# Changing a nanobody against a CENP-V/GFA protein

Our target is a CENP-V/GFA domain-containing protein from Sistotremastrum.

Target sequence: MSTPAAAEPASQTYKGHCHCGKFAYEFKHPSLDEYKAMTCNCSICSRKAYVHSKFLPVDDITFTSGSREELSKYIWKNGVVHHLFCPVDGCAVGAYVAPQNAMSINLNNVEDIDIAKVDKFMNNGKDS

Starting nanobody, numbered sequentially like the target: QVQLQESGGGLVQAGGSLRLSCAASGRDDRVNVMGWFRQAPGKEREFVAAVNLRNGYTYNADSVKGRFTISRDNAKNTVSLQMNSLKPEDTAVYYCAAMWLDDRSLGVGYYWGQGTQVTVSS

Predicted structure:
């Protein structure tokens, strides 16, 4: 097995927003041309239709409109994972993991990428 | 494998304090967070507090914010929960947990202790 070479590809800044624009944000992330994004078959992730970025410390995500604290949240099981979404249009923004103070960004909300061309893998979360 | 042993539980009057400790033994390189959960009779287990083992960040559930403080000892194999201003609704079995988040999934893995009873009387 020959991979973990170049585990840290060049990062670039990505911008995302909900459909209505109330929430907009920027973040650095390894190039999405070289990142295999997670999808998940668990019931909440499949209903939200997430394509997850890597989990980022929340301080590495800058809101340029609205704030993370203003997002609606659905707290499922144990209080550990908070699913964050726009209260106006329902767009799923990301999944926050409270003990890590880190979240994924739903890459479907990211500007200037062709989401169909992002490599993806399916995490089996259905039995978790 | 990681094994967790809680201590410090007991009976305390409302307004009082307790300090819980959790000793971890064994090793799992994935573990990057330790924390506390609690479960009252007839309720689901709920998150209380956690500390990130890599950077020291702490996070408290809203219900205990300002009253409970999680910390880790110098040896880094022990995590403590200082519980101040205790209320009857804090009565529960408190579980230590060692946790990890895989940055390629939403899954959270856990090792659990056996729990220690905290009872807060009025």
């Amino acid at each position: 097995m020959s991979t973990p070479a170049a585990a840290e590809p060049a990062s670039q800044t990505y911008k995302g927003h909900c459909h209505c624009g109330k929430f907009a944000y920027e973040f650095k992330h390894p190039s999405l041309d070289e990142y295999k994004a997670m999808t998940c078959n668990c019931s909440i992730c499949s209903r939200k239709a997430y394509v997850h970025s890597k989990f980022l410390p929340v301080d590495d995500i800058t809101f340029t409109s609205g704030s993370r604290e203003e997002l609606s949240k659905y707290i499922w099981k144990n209080g550990v994972v908070h699913h964050l979404f726009c209260p106006v249009d329902g767009c799923a923004v990301g999944a926050y993991v409270a003990p890590q103070n880190a979240m994924s960004i739903n890459l479907n909300n990211v500007e200037d990428i062709d989401i169909a061309k992002v490599d993806k893998f399916m995490n089996n979360g259905k039995d978790s | 494998q990681v094994q967790l042993q809680e201590s410090g539980g007991g009976l305390v009057q409302a307004g009082g304090s307790l300090r819980l400790s959790c000793a971890a033994s064994g090793r799992d390189d994935r573990v990057n967070v330790m924390g506390w959960f609690r479960q009252a009779p007839g309720k689901e287990r709920e998150f209380v507090a956690a500390v990130n083992l890599r950077n020291g960040y702490t996070y408290n559930a809203d219900s205990v914010k300002g009253r409970f403080t999680i910390s880790r000892d110098n040896a880094k194999n022990t995590v403590s929960l200082q519980m101040n201003s205790l209320k009857p609704e804090d009565t529960a079995v408190y579980y230590c947990a060692a946790m990890w988040l895989d940055d390629r999934s939403l899954g959270v893995g856990y090792y659990w202790g056996q729990g220690t009873q905290v009872t807060v009387s009025s």

Every structure and binding effect you meet here is a computational prediction, not a measurement.

## 1. Y57V and S105N

Now, when it comes to Y57V in the binder's CDR2 and S105N in CDR3, predicted binding stays about where it was. Y57 rests against target N101, while the shorter valine finds no steady partner. Position 105 only brushes the target, before and after. So that tyrosine contact looks dispensable, and we keep the starting design as the parent.

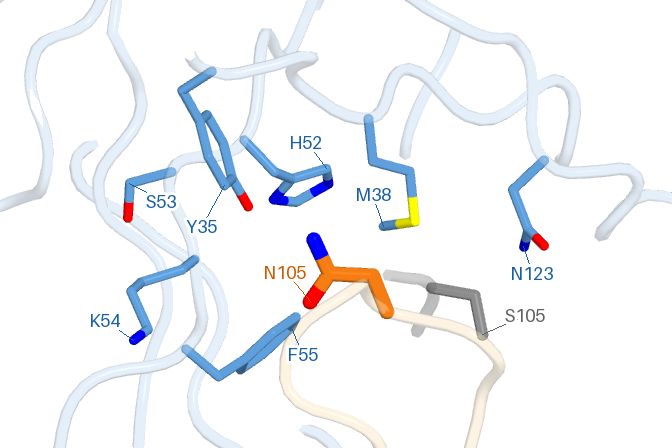
S105N near target M38, F55 and N123, with the old side chain gray, the new one orange and the target's residues blue. Dashes in these pictures mark polar contacts in a single prediction; some don't hold up in repeat predictions, and the text doesn't count them.

## 2. N52S and Y59L

The predicted verdict on N52S and Y59L, both in CDR2: binding worsens. Leucine still meets target A98, as tyrosine did, and position 52 remains marginal. Elsewhere, binder F47 leaves target P99, and binder R104 loses its hydrogen bond to the backbone of target K36. The binder may sit a little differently, but we can't say which change is responsible. The parent stays.

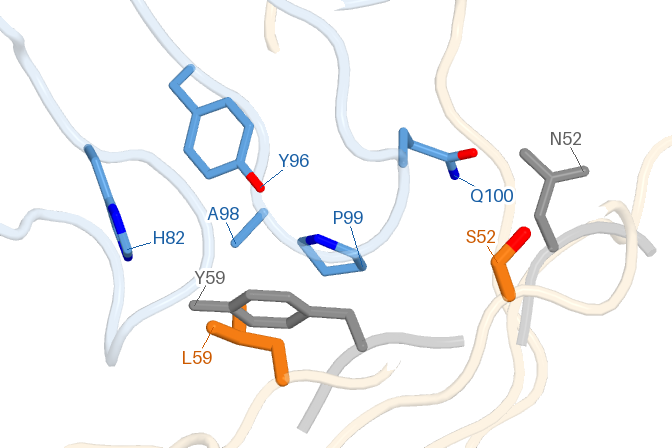
Y59L and N52S beside target H82, A98, P99 and Q100.

## 3. N32S and A50R

With N32S in CDR1 and A50R in CDR2, the modelled complex is likely far looser than the parent's. In the parent, N32 hydrogen-bonds to target Q100, and A50 lies against target P99. The variant has no reliable placement at all. Serine may be too short, or arginine too bulky for an alanine's space. We take neither forward.

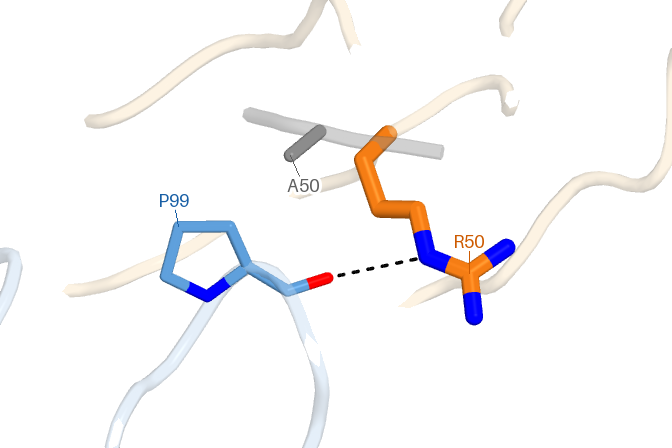
A50R next to target P99.

## 4. D103N and L106F

Once D103N and L106F enter CDR3, the binder is predicted to be neither tighter nor weaker. Position 103 stays peripheral. L106 touches target M38 and F55, and phenylalanine extends that to C45, H52 and A95. So this largely hydrophobic patch has room for a ring, yet the wider contact brings no net gain. The parent stands.

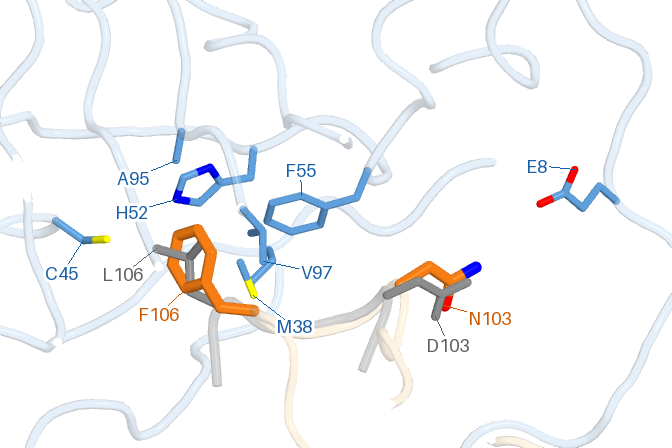
L106F and D103N with target M38, C45, H52, F55 and A95.

## 5. N32H and R104T

For N32H in CDR1 and R104T in CDR3, predicted binding gets worse. Both original residues make hydrogen bonds, N32 to target Q100 and R104 to the backbone of target K36. The variant can't be placed with confidence, so we have no new contacts to read. Histidine may fit poorly where a small amide sat, but that is an inference. We keep the parent.

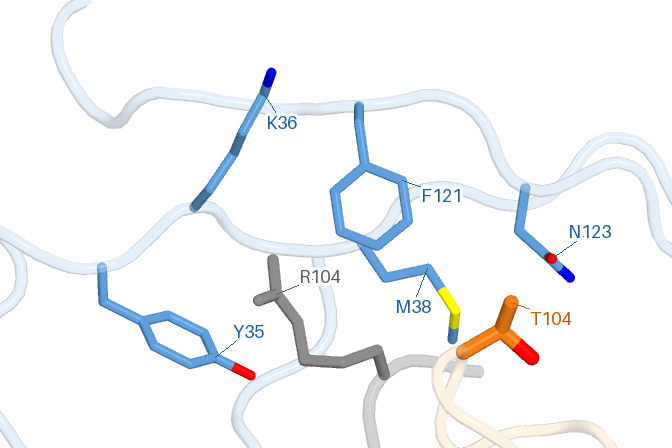
R104T near target Y35, K36, M38 and F121.

## 6. L101W and Y110N

Our verdict for L101W and Y110N, both in CDR3: predicted binding holds steady. Tryptophan keeps leucine's contacts with target V97 and Q100, reaches F55, and hydrogen-bonds to Q100. Position 110 only skims the target either way. Meanwhile, binder L106 picks up target V81, and binder Y57 lets go of target N101. Gains and losses may cancel, and the parent remains.

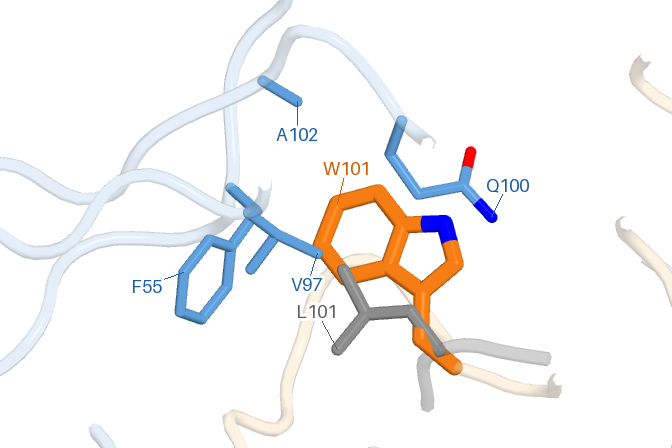
L101W among target F55, V97, Q100 and A102.

## 7. Y57F and R104G

The complex bearing Y57F in CDR2 and R104G in CDR3 is predicted to be about as tight as the parent's. Phenylalanine keeps target N101 and adds P99, which binder L101 also gains and binder F47 loses. Glycine gives up the bond to target K36 with no net penalty. That bond therefore seems optional, which shifts suspicion in variant 5 toward N32H. We stay with the parent.

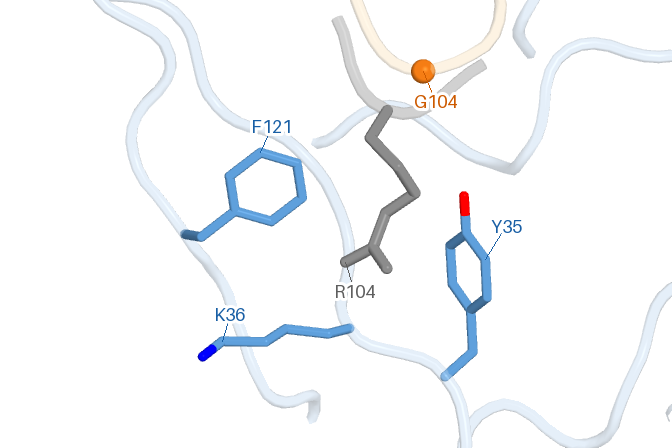
R104G near target Y35, K36 and F121.

## 8. D103N and S105R

Put D103N and S105R into CDR3, and we have a far tighter binder, by prediction. D103 only grazed the target. Asparagine now settles against target K54 and hydrogen-bonds to the backbone of F55, plausibly because its amide can donate where aspartate cannot. R105 is as marginal as serine was. Binder L106 gains target V81, and R104 releases target K36.

Remember, though, that D103N made no such bond in variant 4, so the credit belongs to the pair. This is our new parent.

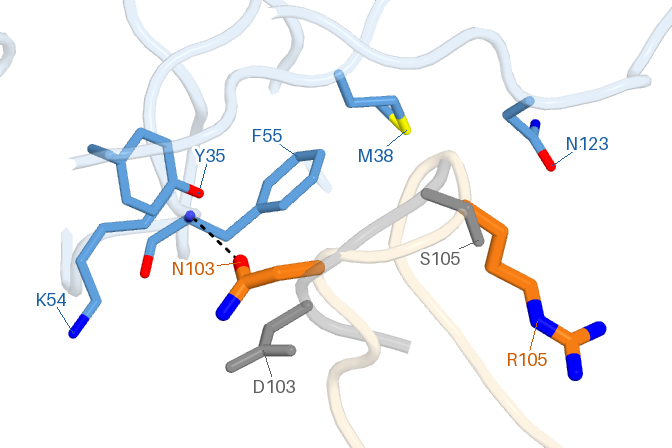
D103N and S105R beside target M38, K54, F55 and N123.

## 9. L101N and Y110L

Turning to L101N and Y110L in CDR3, predicted binding gets much worse. The polar asparagine keeps target Q100 but loses F55, while L110 leans more firmly on target V80. Some contacts appear elsewhere, but binder V33 leaves target P99 and Q100, and binder F47 loses its backbone hydrogen bond with target N78. Since tryptophan was tolerated at binder position 101, a hydrophobic residue there may help seat the whole interface. The parent is unchanged.

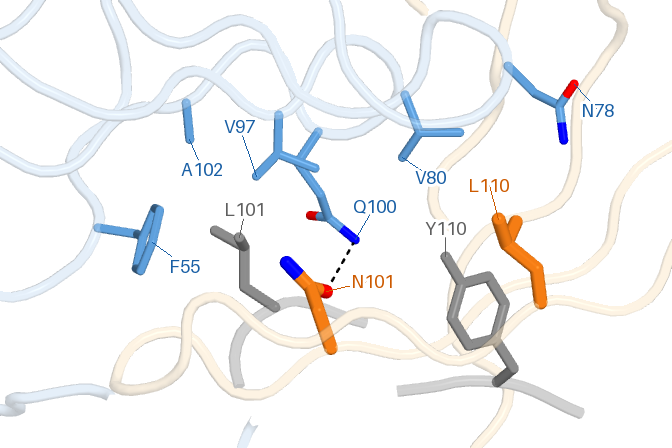
L101N and Y110L with target F55, N78, V80, V97 and Q100.

## 10. N32D and L106V

For N32D in CDR1 and L106V in CDR3, the computed verdict is improved binding. Aspartate, much the same shape as asparagine, preserves the hydrogen bond to target Q100. Valine keeps target M38, H52 and V81, and trades F55 for C40 and C45. Binder Y110 now hydrogen-bonds to target N78, while binder R104 leaves target F121. Perhaps the compact valine lets the loop settle better, though neither change is tested alone. Both go into the new parent.

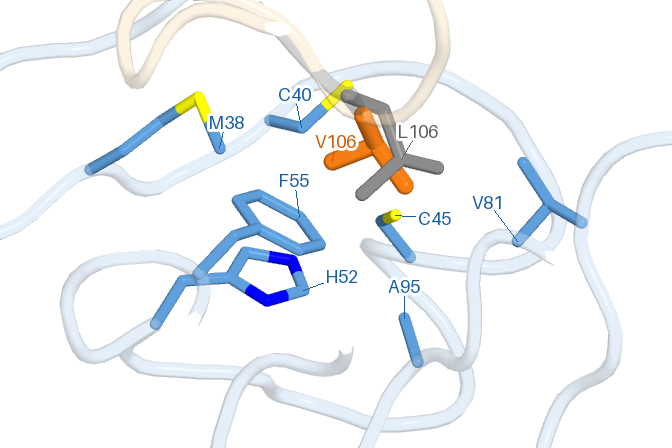
L106V among target M38, C40, C45, H52, F55 and V81.

## 11. N103D and R105I

With N103D and R105I in CDR3, the complex is expected to be no different in strength from the parent's. Aspartate gives up target K54 and the backbone bond to F55, and binder V106 loses target C45. Isoleucine, however, makes firm contact with target N123, which arginine only brushed. That may compensate, and it warns us against calling N103 essential. We keep the parent.

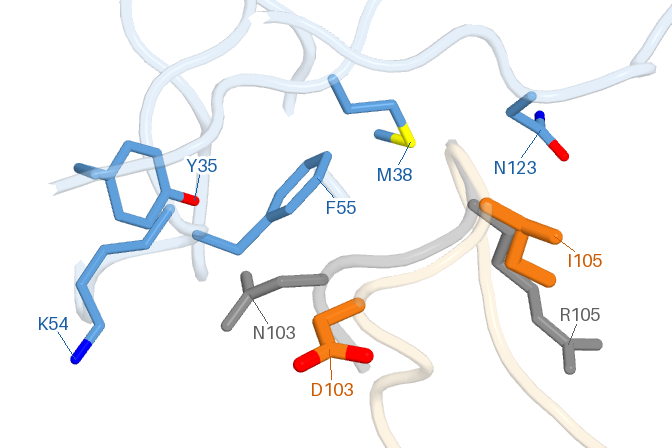
N103D and R105I near target M38, K54, F55 and N123.

## 12. D32Y and Y110W

Once D32Y enters CDR1 and Y110W enters CDR3, the binder is predicted to become far weaker. The parent uses these positions for hydrogen bonds to target Q100 and N78, and the variant has no trustworthy arrangement on the target. Tyrosine may crowd position 32, and tryptophan lacks the hydroxyl of Y110. Either could matter, and neither is kept.

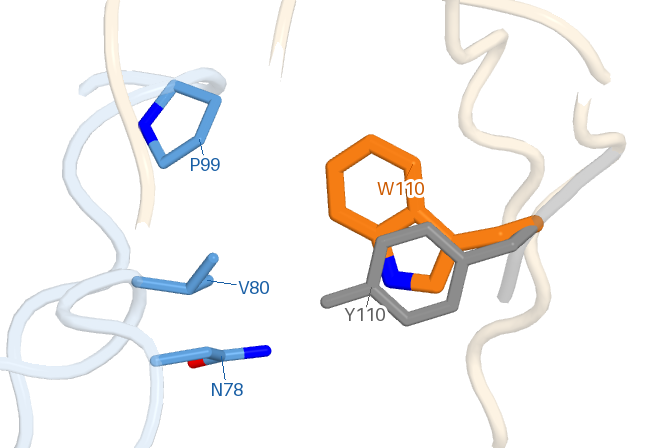
Y110W near target N78, V80 and P99, with the variant laid onto the earlier design's pose.

## 13. V106P and G107R

As for V106P and G107R in CDR3, predicted binding falls sharply. Proline touches target M38 and F55 but abandons C40, C45, H52 and V81. Arginine hydrogen-bonds to target N123, whereas glycine lay lightly by V81 and V97. Binder Y110 also loses its bond to target N78. Adding a proline and removing a glycine both restrict the backbone, so the loop may no longer fit. The parent stays.

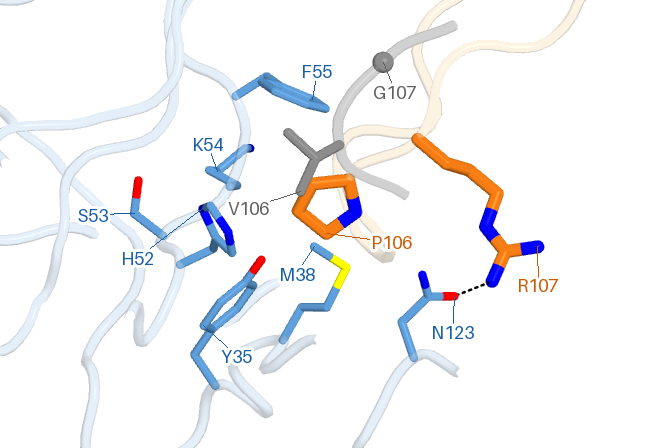
V106P and G107R near target M38, H52, F55 and N123, with the old binder laid onto the new pose.

## 14. V33P and G107R

The predicted verdict on V33P in CDR1 with G107R in CDR3: much worse binding. V33 normally sits against target P99 and Q100, but this variant finds no dependable position. G107R has now appeared in two large losses, which suggests that glycine matters. Each time it came with a proline, though, so we can't be sure. We carry on with the parent.

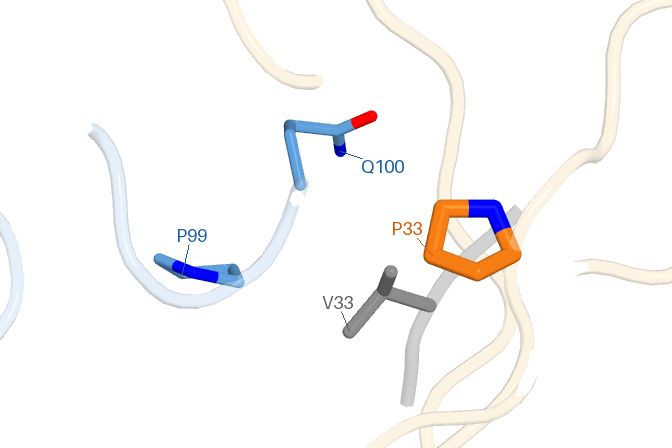
V33P beside target P99 and Q100.

## 15. R105L and V106W

The complex carrying R105L and V106W in CDR3 is modelled as looser than the parent's. L105 hardly reaches the target. Tryptophan keeps target M38 and H52, adds F55 and S104, and hydrogen-bonds to the backbone of S53, but it loses C40, C45 and V81. Binder D62 gains a salt bridge to target K73, while Y110 loses target N78. The large ring may displace the binder, at a cost the new bonds don't repay. The parent stands.

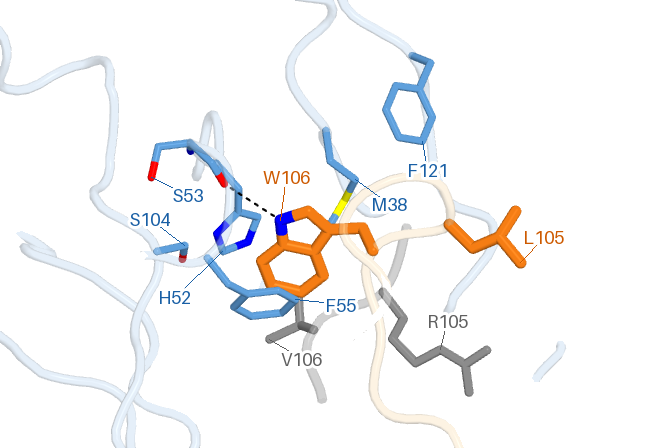
V106W and R105L with target M38, H52, S53, F55 and S104, the old binder laid onto the new pose.

## 16. Y59T and M99P

With Y59T in CDR2 and M99P in CDR3, we get a far weaker binder in the prediction. In the parent, Y59 covers target H82 and A98, and M99 touches target P99. The variant's placement is too uncertain to interpret. Threonine may fall short of that surface, or proline may distort the base of CDR3. Neither is kept.

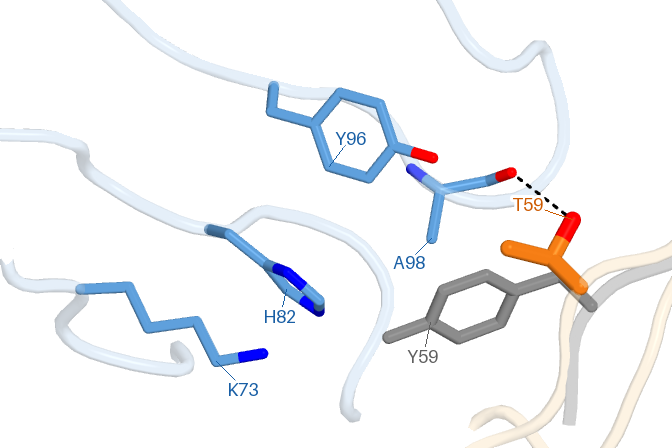
Y59T near target K73, H82, Y96 and A98.

## What this target wants

Our best design is variant 10, carrying N32D, D103N, S105R and L106V. Its modelled interface is confident, and it is predicted to bind far better than the start.

Final sequence: QVQLQESGGGLVQAGGSLRLSCAASGRDDRVDVMGWFRQAPGKEREFVAAVNLRNGYTYNADSVKGRFTISRDNAKNTVSLQMNSLKPEDTAVYYCAAMWLDNRRVGVGYYWGQGTQVTVSS

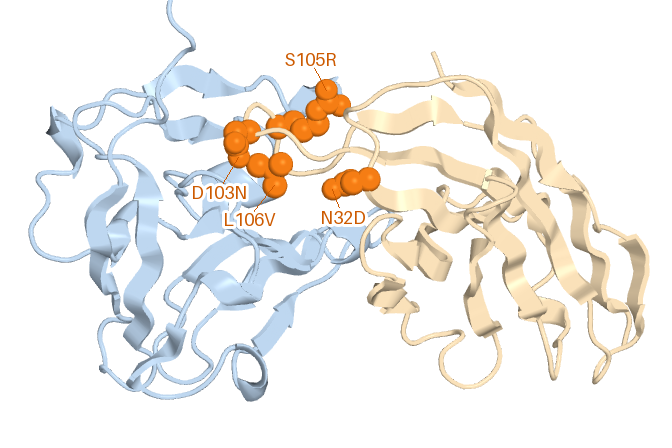
The whole final complex, with the target pale blue, the binder pale orange and the side chains that differ from the start as orange spheres.

So what do the predictions favor? Remember that changes came in pairs, so each preference is an inference. Around the target's short helix at A98, P99 and Q100, they favor close packing from binder V33, F47, A50, Y59 and M99. They also favor aspartate or asparagine at binder position 32, to hydrogen-bond with Q100. At the target's N78 and V80 loop, keep binder F37, the backbone bond from F47, and Y110, whose own bond appears in the best design.

In CDR3, they favor a hydrophobic residue at 101, against target F55 and V97. At 106, a modest hydrophobic side chain suits the target's M38, C40, C45, H52 and V81, with valine in the best design and phenylalanine tolerated earlier. N103 with R105 works well, though D103 with I105 does about as well. Binder positions 57 and 104 look forgiving.

Finally, the predictions discourage rings or serine at binder position 32, arginine at 50 or 107, asparagine at 101, tryptophan at 106 or 110, shorter residues at 59, and proline at 33, 99 or 106. New contacts seem to help only when the rest of the interface stays seated.